Engineer: The target is a bacterial glycerol-3-phosphate cytidylyltransferase: MKKVITYGTFDLLHWGHIRLLERAKQLGSHLTVAISTDEFNCLKNKKSYHSYENRKYILEALKYVDEVIPENNWEQKIKDIKAKNIDIFVMGDDWKGKFDFLSNECQVIYLDRTEGISTSKIKEDLMS

The starting design is an antibody Fv: VH: EVQLVQSGAEVKKPGSSVKVSCKASGGTFSLSAISWVRQAPGQGLEWMGVIDVFEDDANYAQKFQGRVTITADESTSTAYMELSSLRSEDTAVYYCARLGPIGAPDFRDYWGQGTLVTVSS VL: NFMLTQPHSVSESPGKTVTISCTRSSGSIGDANVQWYQQRPGSAPTTVIYENNKRPSGVPDRFSGSIDSSSNSASLTISGLKTEDEADYYCQSLDLDNKNIVFGGGTKLTVL

Backbone model:
Amino acid sequence: MKKVITYGTFDLLHWGHIRLLERAKQLGSHLTVAISTDEFNCLKNKKSYHSYENRKYILEALKYVDEVIPENNWEQKIKDIKAKNIDIFVMGDDWKGKFDFLSNECQVIYLDRTEGISTSKIKEDLMS
Amino acid sequence: EVQLVQSGAEVKKPGSSVKVSCKASGGTFSLSAISWVRQAPGQGLEWMGVIDVFEDDANYAQKFQGRVTITADESTSTAYMELSSLRSEDTAVYYCARLGPIGAPDFRDYWGQGTLVTVSS
Amino acid sequence: NFMLTQPHSVSESPGKTVTISCTRSSGSIGDANVQWYQQRPGSAPTTVIYENNKRPSGVPDRFSGSIDSSSNSASLTISGLKTEDEADYYCQSLDLDNKNIVFGGGTKLTVL
Repeated sequence: MKKVITYGTFDLLHWGHIRLLERAKQLGSHLTVAISTDEFNCLKNKKSYHSYENRKYILEALKYVDEVIPENNWEQKIKDIKAKNIDIFVMGDDWKGKFDFLSNECQVIYLDRTEGISTSKIKEDLMS
Repeated sequence: EVQLVQSGAEVKKPGSSVKVSCKASGGTFSLSAISWVRQAPGQGLEWMGVIDVFEDDANYAQKFQGRVTITADESTSTAYMELSSLRSEDTAVYYCARLGPIGAPDFRDYWGQGTLVTVSS
Repeated sequence: NFMLTQPHSVSESPGKTVTISCTRSSGSIGDANVQWYQQRPGSAPTTVIYENNKRPSGVPDRFSGSIDSSSNSASLTISGLKTEDEADYYCQSLDLDNKNIVFGGGTKLTVL
């Protein structure tokens, strides 16, 4: 039984996010999704449309997601992997190679993005 | 464990530019955001901007928009702040910082030692 | 954007108590956590209070923080003042809407 974790903001969920989470869940039996808090995002020069609580609420409604935890610490990924006995760390392939330093702790997998969809693209299309 | 070490003091003429470096050791630089804060003599702390090293994405306080550029080099674990079109009012100590995460059980923030930039004719 | 307003200076005798105020100009002080920094001459700031009222490890319990919604302000209280507490003190909060980090104007504490 493999424990899987992934990280992100997961703001304005779209079918590309859902497909990523489905594929991440299929790699194991338990999927933890860590999402950045609003204040942590602010320290990183980010602002989401939905609050942390709303993003958590939405993600917890998905059948692929077993647990949602906050991300609010710079070193948290390594700590989470160890504390939760994570077997597989998953990200979208836009980040390919960026998390390879975690390979000493668990398997690192990058999943191909669903083409033609992103939160940024949706926002851009709506503004035009 | 995290240390931020900045480049040395600089004396600059009005109209020129300055680039201050901030080398990180310990921690995970590639997953961090580095803020820059300045302090004019006898004055308070003024936030200038931040770079999210992971996403290579910078944002600047409105006051500095157009004059400041913040960058990072992951291969050397170094962040940079460049301020252009210097004026005498830009004389200050410039700090880099990785500000502590809010809501975390182990609060930690880290500040560089500061870099004095003097702008004089 | 909002401002955080602090008194320019305060002074008090050793052994006494001071309170330094930090008033938010717009929005609610409760919208984001408040930190307090101590800065001694020639040194970088260090945190003495985070998340409104919590102390980092190594900060004496005579330092305390509080929030008052009715005055839209935060306060740093230092009891049992020591000469070593003489420093500049800054409050700090986040402007989540504009993705800004906001510092108060700073307060010079003199211990006489």

How does it sit?

Analyst: With each chain numbered sequentially, the heavy loops cover target Phe40, Trp74, Trp95 and Phe99. The light loops meet the target helix bearing Asp38, Glu39 and Cys42, and the loop that follows. None of these binders has been made or assayed, so structures and outcomes alike are predictions. Each trial is compared with the reference, the best design so far.

Engineer: What does light Leu96→Gln do?

Analyst: It is predicted to be very harmful. In CDR-L3, the leucine rests against target Asp38, Glu39 and Cys42, whereas the glutamine variant cannot be placed reliably. This stretch of helix seems to prefer a nonpolar partner despite its charges.

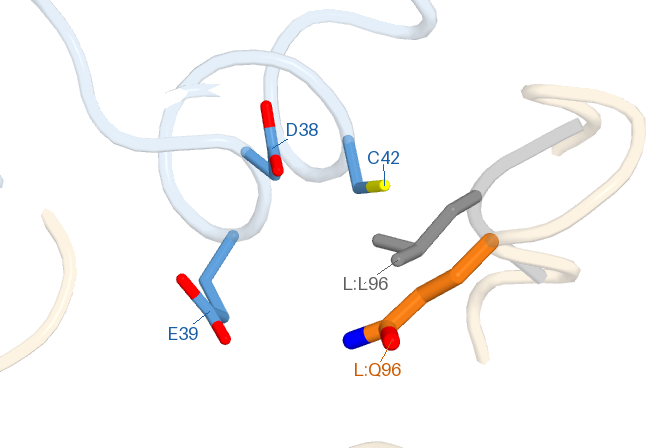
Light Leu96→Gln, with the old side chain gray, the new one orange, and target Asp38, Glu39 and Cys42 blue. Throughout, dashed lines are the polar contacts of just the one model drawn; some don't hold up in repeat predictions, and the text doesn't count them.

Engineer: And heavy Arg98→Ser, in CDR-H3?

Analyst: Predicted binding is essentially unchanged. Serine gives up arginine's salt bridge to target Glu75 and its contact with Trp74. The binder shifts, however, bringing heavy Leu31 against both and letting heavy Asp52 hydrogen-bond to target Trp74, which may compensate. The reference keeps arginine.

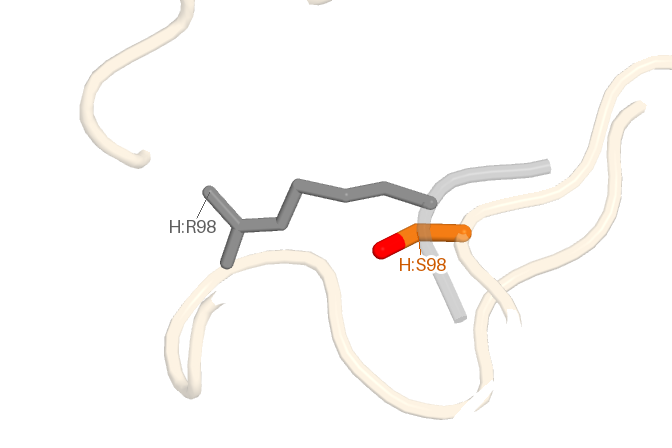
Heavy Arg98→Ser, with the old binder superimposed on the new pose.

Engineer: What about light Asn33→Arg, in CDR-L1?

Analyst: This variant is a better predicted binder and becomes the reference. Asparagine already hydrogen-bonds to target Glu39; arginine keeps the backbone bond and adds a salt bridge. Elsewhere, heavy Asp106 pairs with target Lys79 and light Leu94 reaches target Leu43, while heavy Asn59 leaves target Asn45. The gain could reflect the larger side chain or these wider adjustments, so charge need not be the cause.

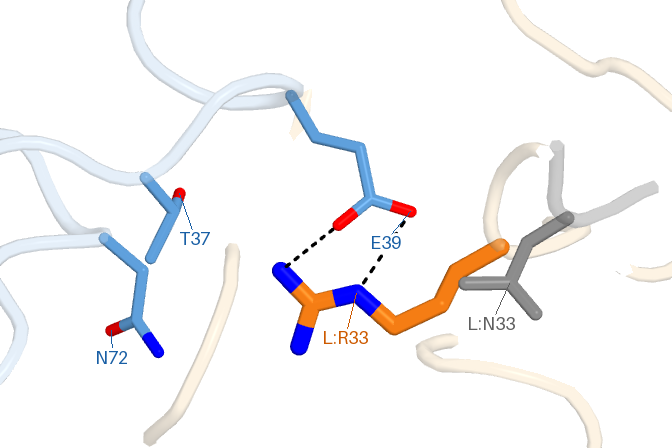
Light Asn33→Arg beside target Thr37, Glu39 and Asn72.

Engineer: How does heavy Phe107→Leu fare?

Analyst: It is predicted to be harmless, but is not carried forward. This CDR-H3 phenylalanine touches target Asn73, Glu75 and Lys79, while leucine reaches only Glu75. The ring's extra contacts apparently contribute little.

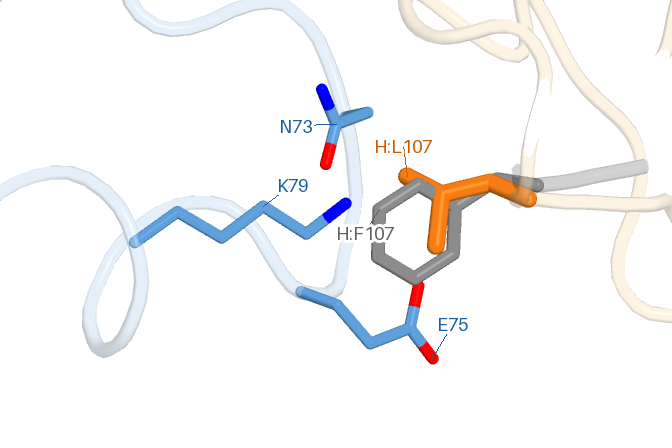
Heavy Phe107→Leu with target Asn73, Glu75 and Lys79.

Engineer: And heavy Phe54→Val, in CDR-H2?

Analyst: The variant is predicted to bind more weakly. Phenylalanine spans target Trp95 and Lys98, but valine meets only Trp95, and the backbone hydrogen bond between heavy Leu99 and target Trp74 disappears. Valine is probably too short to cover this surface.

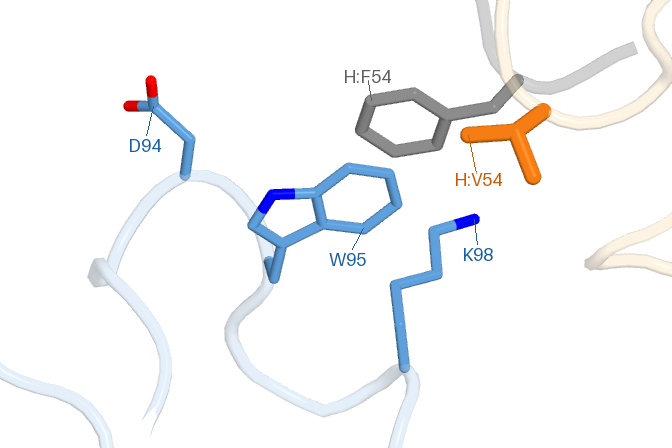
Heavy Phe54→Val near target Asp94, Trp95 and Lys98.

Engineer: What happens with heavy Ala33→Phe, in CDR-H1?

Analyst: Predicted binding is greatly improved, making this the reference. Alanine touches target Lys44 and Trp74, and phenylalanine extends to Phe40 and Leu43 as well, plausibly burying a hydrophobic patch that a methyl group cannot reach. The neighbors adjust too: heavy Leu31 moves from target Trp95 and Phe99 to Trp74 and Glu75, and heavy Asp52 gains a hydrogen bond to target Trp74.

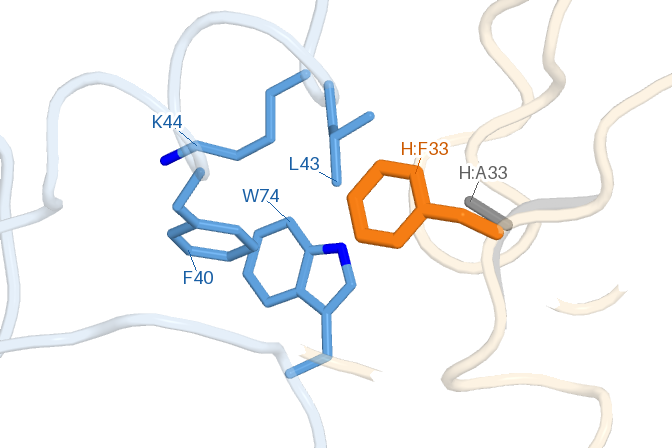
Heavy Ala33→Phe among target Phe40, Leu43, Lys44 and Trp74, with the old binder superimposed on the new pose.

Engineer: What about light Arg33→Tyr?

Analyst: It is computed to be neutral, so arginine stays. In the reference, arginine makes a salt bridge and a backbone hydrogen bond with target Glu39, plus a hydrogen bond to Asn72. Tyrosine simply lies against Glu39 and does about as well, suggesting those polar interactions are dispensable.

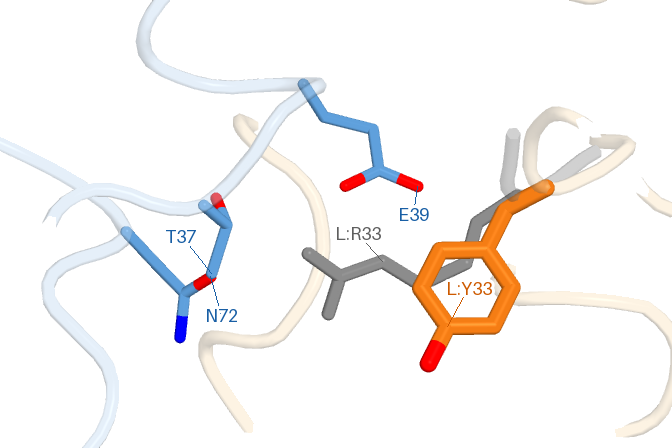
Light Arg33→Tyr beside target Thr37, Glu39 and Asn72.

Engineer: And heavy Phe33→Leu?

Analyst: Predicted binding is about the same, and the reference keeps phenylalanine. Leucine loses target Trp74 but still covers Phe40, Leu43 and Lys44. Taken with alanine, this suggests that reaching target Phe40 and Leu43 matters more than aromaticity.

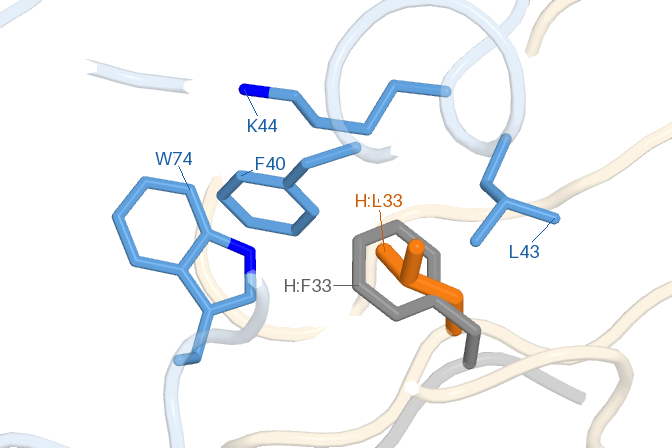
Heavy Phe33→Leu among target Phe40, Leu43, Lys44 and Trp74.

Engineer: What does heavy Arg98→Gly do?

Analyst: It is computed to be strongly unfavorable. Arginine pairs with target Glu75, and with glycine no dependable binding arrangement emerges. Serine's neutral result argues against blaming the salt bridge alone. Glycine may make the base of CDR-H3 too flexible, or this reference may depend on arginine more than the starting design does.

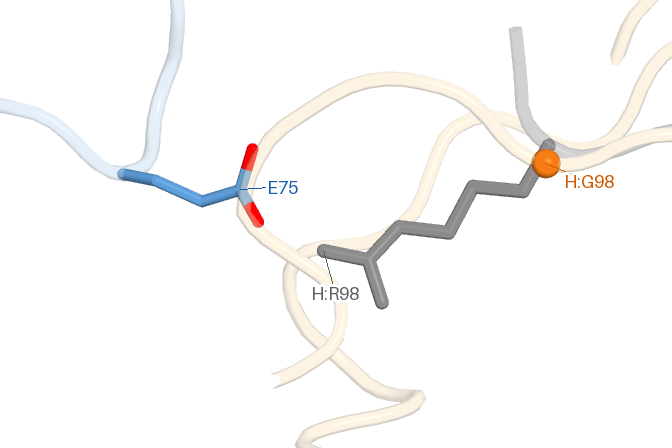
Heavy Arg98→Gly near target Glu75, with the variant superimposed on the earlier design's pose.

Engineer: How about light Ala32→Asn, in CDR-L1?

Analyst: That gives a poorer predicted binder, so alanine stays. Both residues only graze target Glu39, and the contacts do not explain the difference.

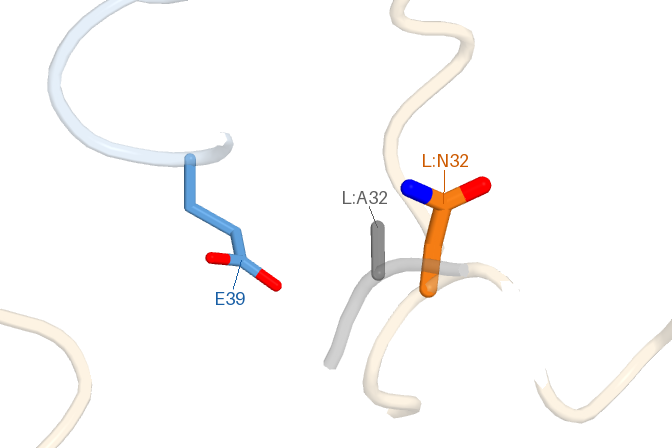
Light Ala32→Asn beside target Glu39.

Engineer: And heavy Phe107→Ser?

Analyst: This replacement is predicted to be helpful and joins the reference. By now the phenylalanine has no consistent contact with the target, and serine has none either. Elsewhere, heavy Leu99 and Ile102 gain contact with target Leu43, and heavy Pro101 with target Glu75, while light Arg33 loses its hydrogen bond to target Asn72. A small polar residue may let CDR-H3 settle differently. Leucine brings no such benefit, though that comparison uses an earlier reference.

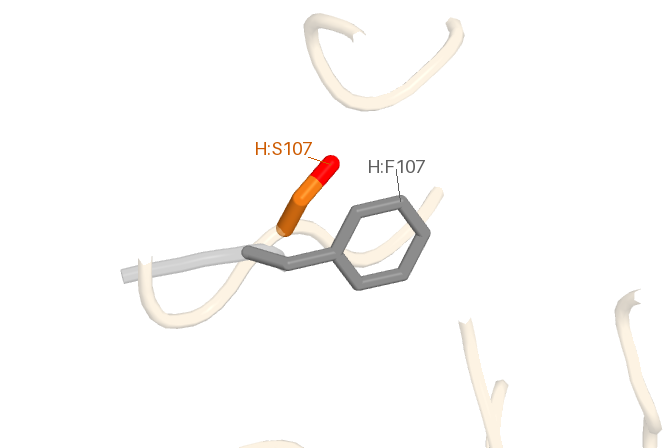
Close-up of heavy Phe107→Ser.

Engineer: What comes of heavy Ile102→Leu, in the same loop?

Analyst: It is predicted to be harmless, and the reference stands. Both isomers touch target Glu39, Leu43 and Asn72 and make a backbone hydrogen bond to Asn73. Leucine adds target Phe40, and light Arg33 regains its bond to target Asn72, without a clear benefit.

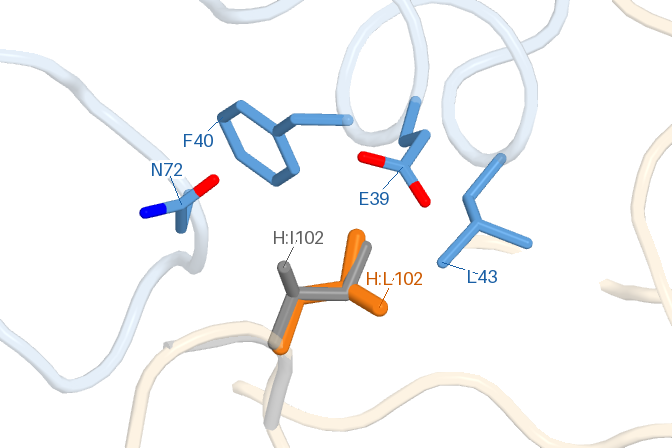
Heavy Ile102→Leu with target Glu39, Phe40, Leu43 and Asn72.

Engineer: And light Arg33→Leu?

Analyst: Predicted binding is effectively unchanged, and arginine is retained. Leucine loses arginine's packing against target Glu39 but preserves the backbone hydrogen bond. Since tyrosine and leucine each match arginine, its advantage over asparagine may lie in bulk or nonpolar surface.

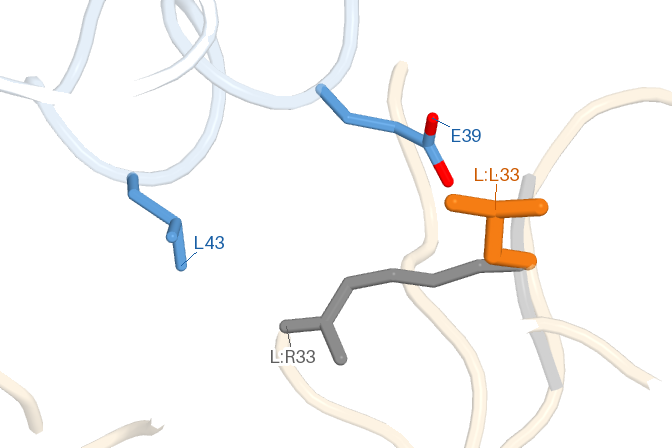
Light Arg33→Leu beside target Glu39 and Leu43.

Engineer: How does heavy Ile102→Tyr fare?

Analyst: It is computed to be neutral, leaving isoleucine in place. Tyrosine keeps target Glu39, Asn72 and the backbone bond to Asn73, but loses Leu43, and some neighboring contacts with Glu39 and Glu75 go too. The backbone bond, shared by isoleucine, leucine and tyrosine, may explain this position's tolerance.

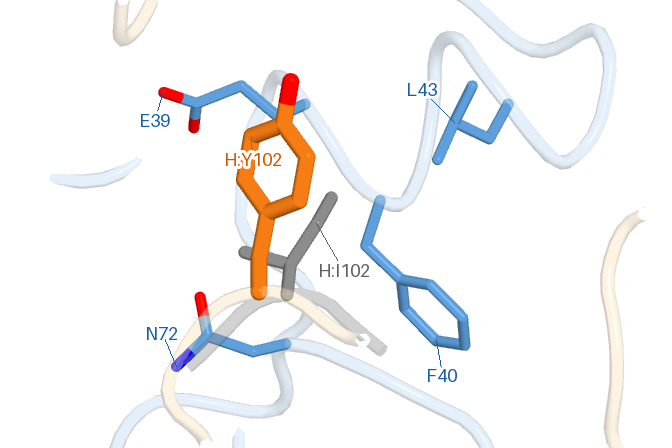
Heavy Ile102→Tyr with target Glu39, Phe40, Leu43 and Asn72.

Engineer: What about light Asp95→Lys, in CDR-L3?

Analyst: Predicted binding is sharply reduced. Aspartate only brushes target Cys42, yet the lysine variant has no trustworthy placement, so direct contacts offer little explanation. Reversing the charge might disturb the loop or repel target Lys46 and Lys47, which this loop faces.

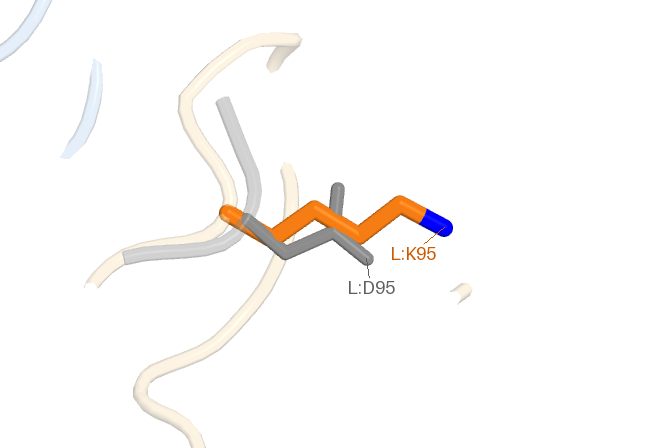
Light Asp95→Lys, with the variant superimposed on the earlier design's pose.

Engineer: And heavy Phe54→Tyr?

Analyst: It is predicted to be harmful. In this reference, phenylalanine nestles among target Trp74, Trp95, Lys98 and Phe99, with a backbone hydrogen bond to Lys98. Tyrosine retains only Trp74, and heavy Glu55 also loses target Trp95. The added hydroxyl may be too bulky or too polar for this largely aromatic site.

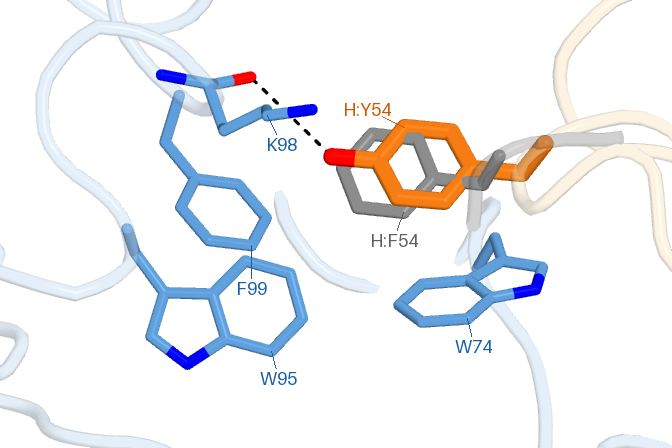
Heavy Phe54→Tyr with target Trp74, Trp95, Lys98 and Phe99.

Engineer: Which design ranks best overall?

Analyst: The one combining light Asn33→Arg, heavy Ala33→Phe and heavy Phe107→Ser, which is predicted to bind far more tightly than the start and has a confidently modelled interface. Its sequence is: VH: EVQLVQSGAEVKKPGSSVKVSCKASGGTFSLSFISWVRQAPGQGLEWMGVIDVFEDDANYAQKFQGRVTITADESTSTAYMELSSLRSEDTAVYYCARLGPIGAPDSRDYWGQGTLVTVSS VL: NFMLTQPHSVSESPGKTVTISCTRSSGSIGDARVQWYQQRPGSAPTTVIYENNKRPSGVPDRFSGSIDSSSNSASLTISGLKTEDEADYYCQSLDLDNKNIVFGGGTKLTVL

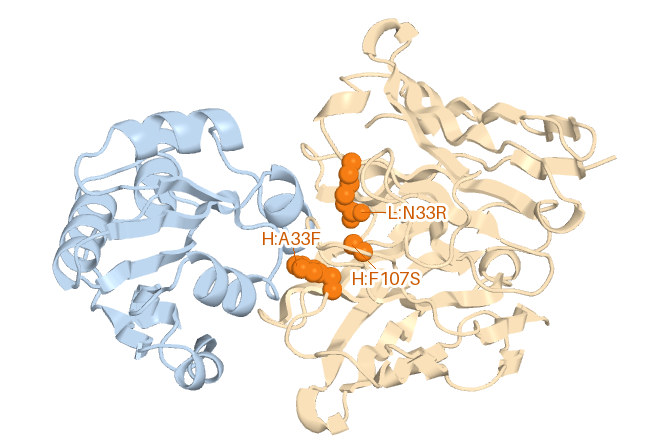
The whole final complex, with the target pale blue, the binder pale orange, and side chains that differ from the start as orange spheres.

Engineer: What does this target want from a binder?

Analyst: The predictions favor well-fitted hydrophobic side chains: phenylalanine or leucine at heavy 33 to reach target Phe40 and Leu43, phenylalanine at heavy 54 against target Trp95 and its neighbors, and leucine at light 96 along target Asp38, Glu39 and Cys42.

Light 33, beside target Glu39, accepts arginine, tyrosine or leucine, and heavy 102 accepts isoleucine, leucine or tyrosine with its backbone bond to target Asn73 intact. Positions with little direct contact also count, with serine favored at heavy 107, alanine at light 32 and aspartate at light 95.

The predictions argue against valine or tyrosine at heavy 54 and asparagine at light 32 or 33. They weigh most heavily against alanine at heavy 33, glycine at heavy 98, glutamine at light 96 and lysine at light 95.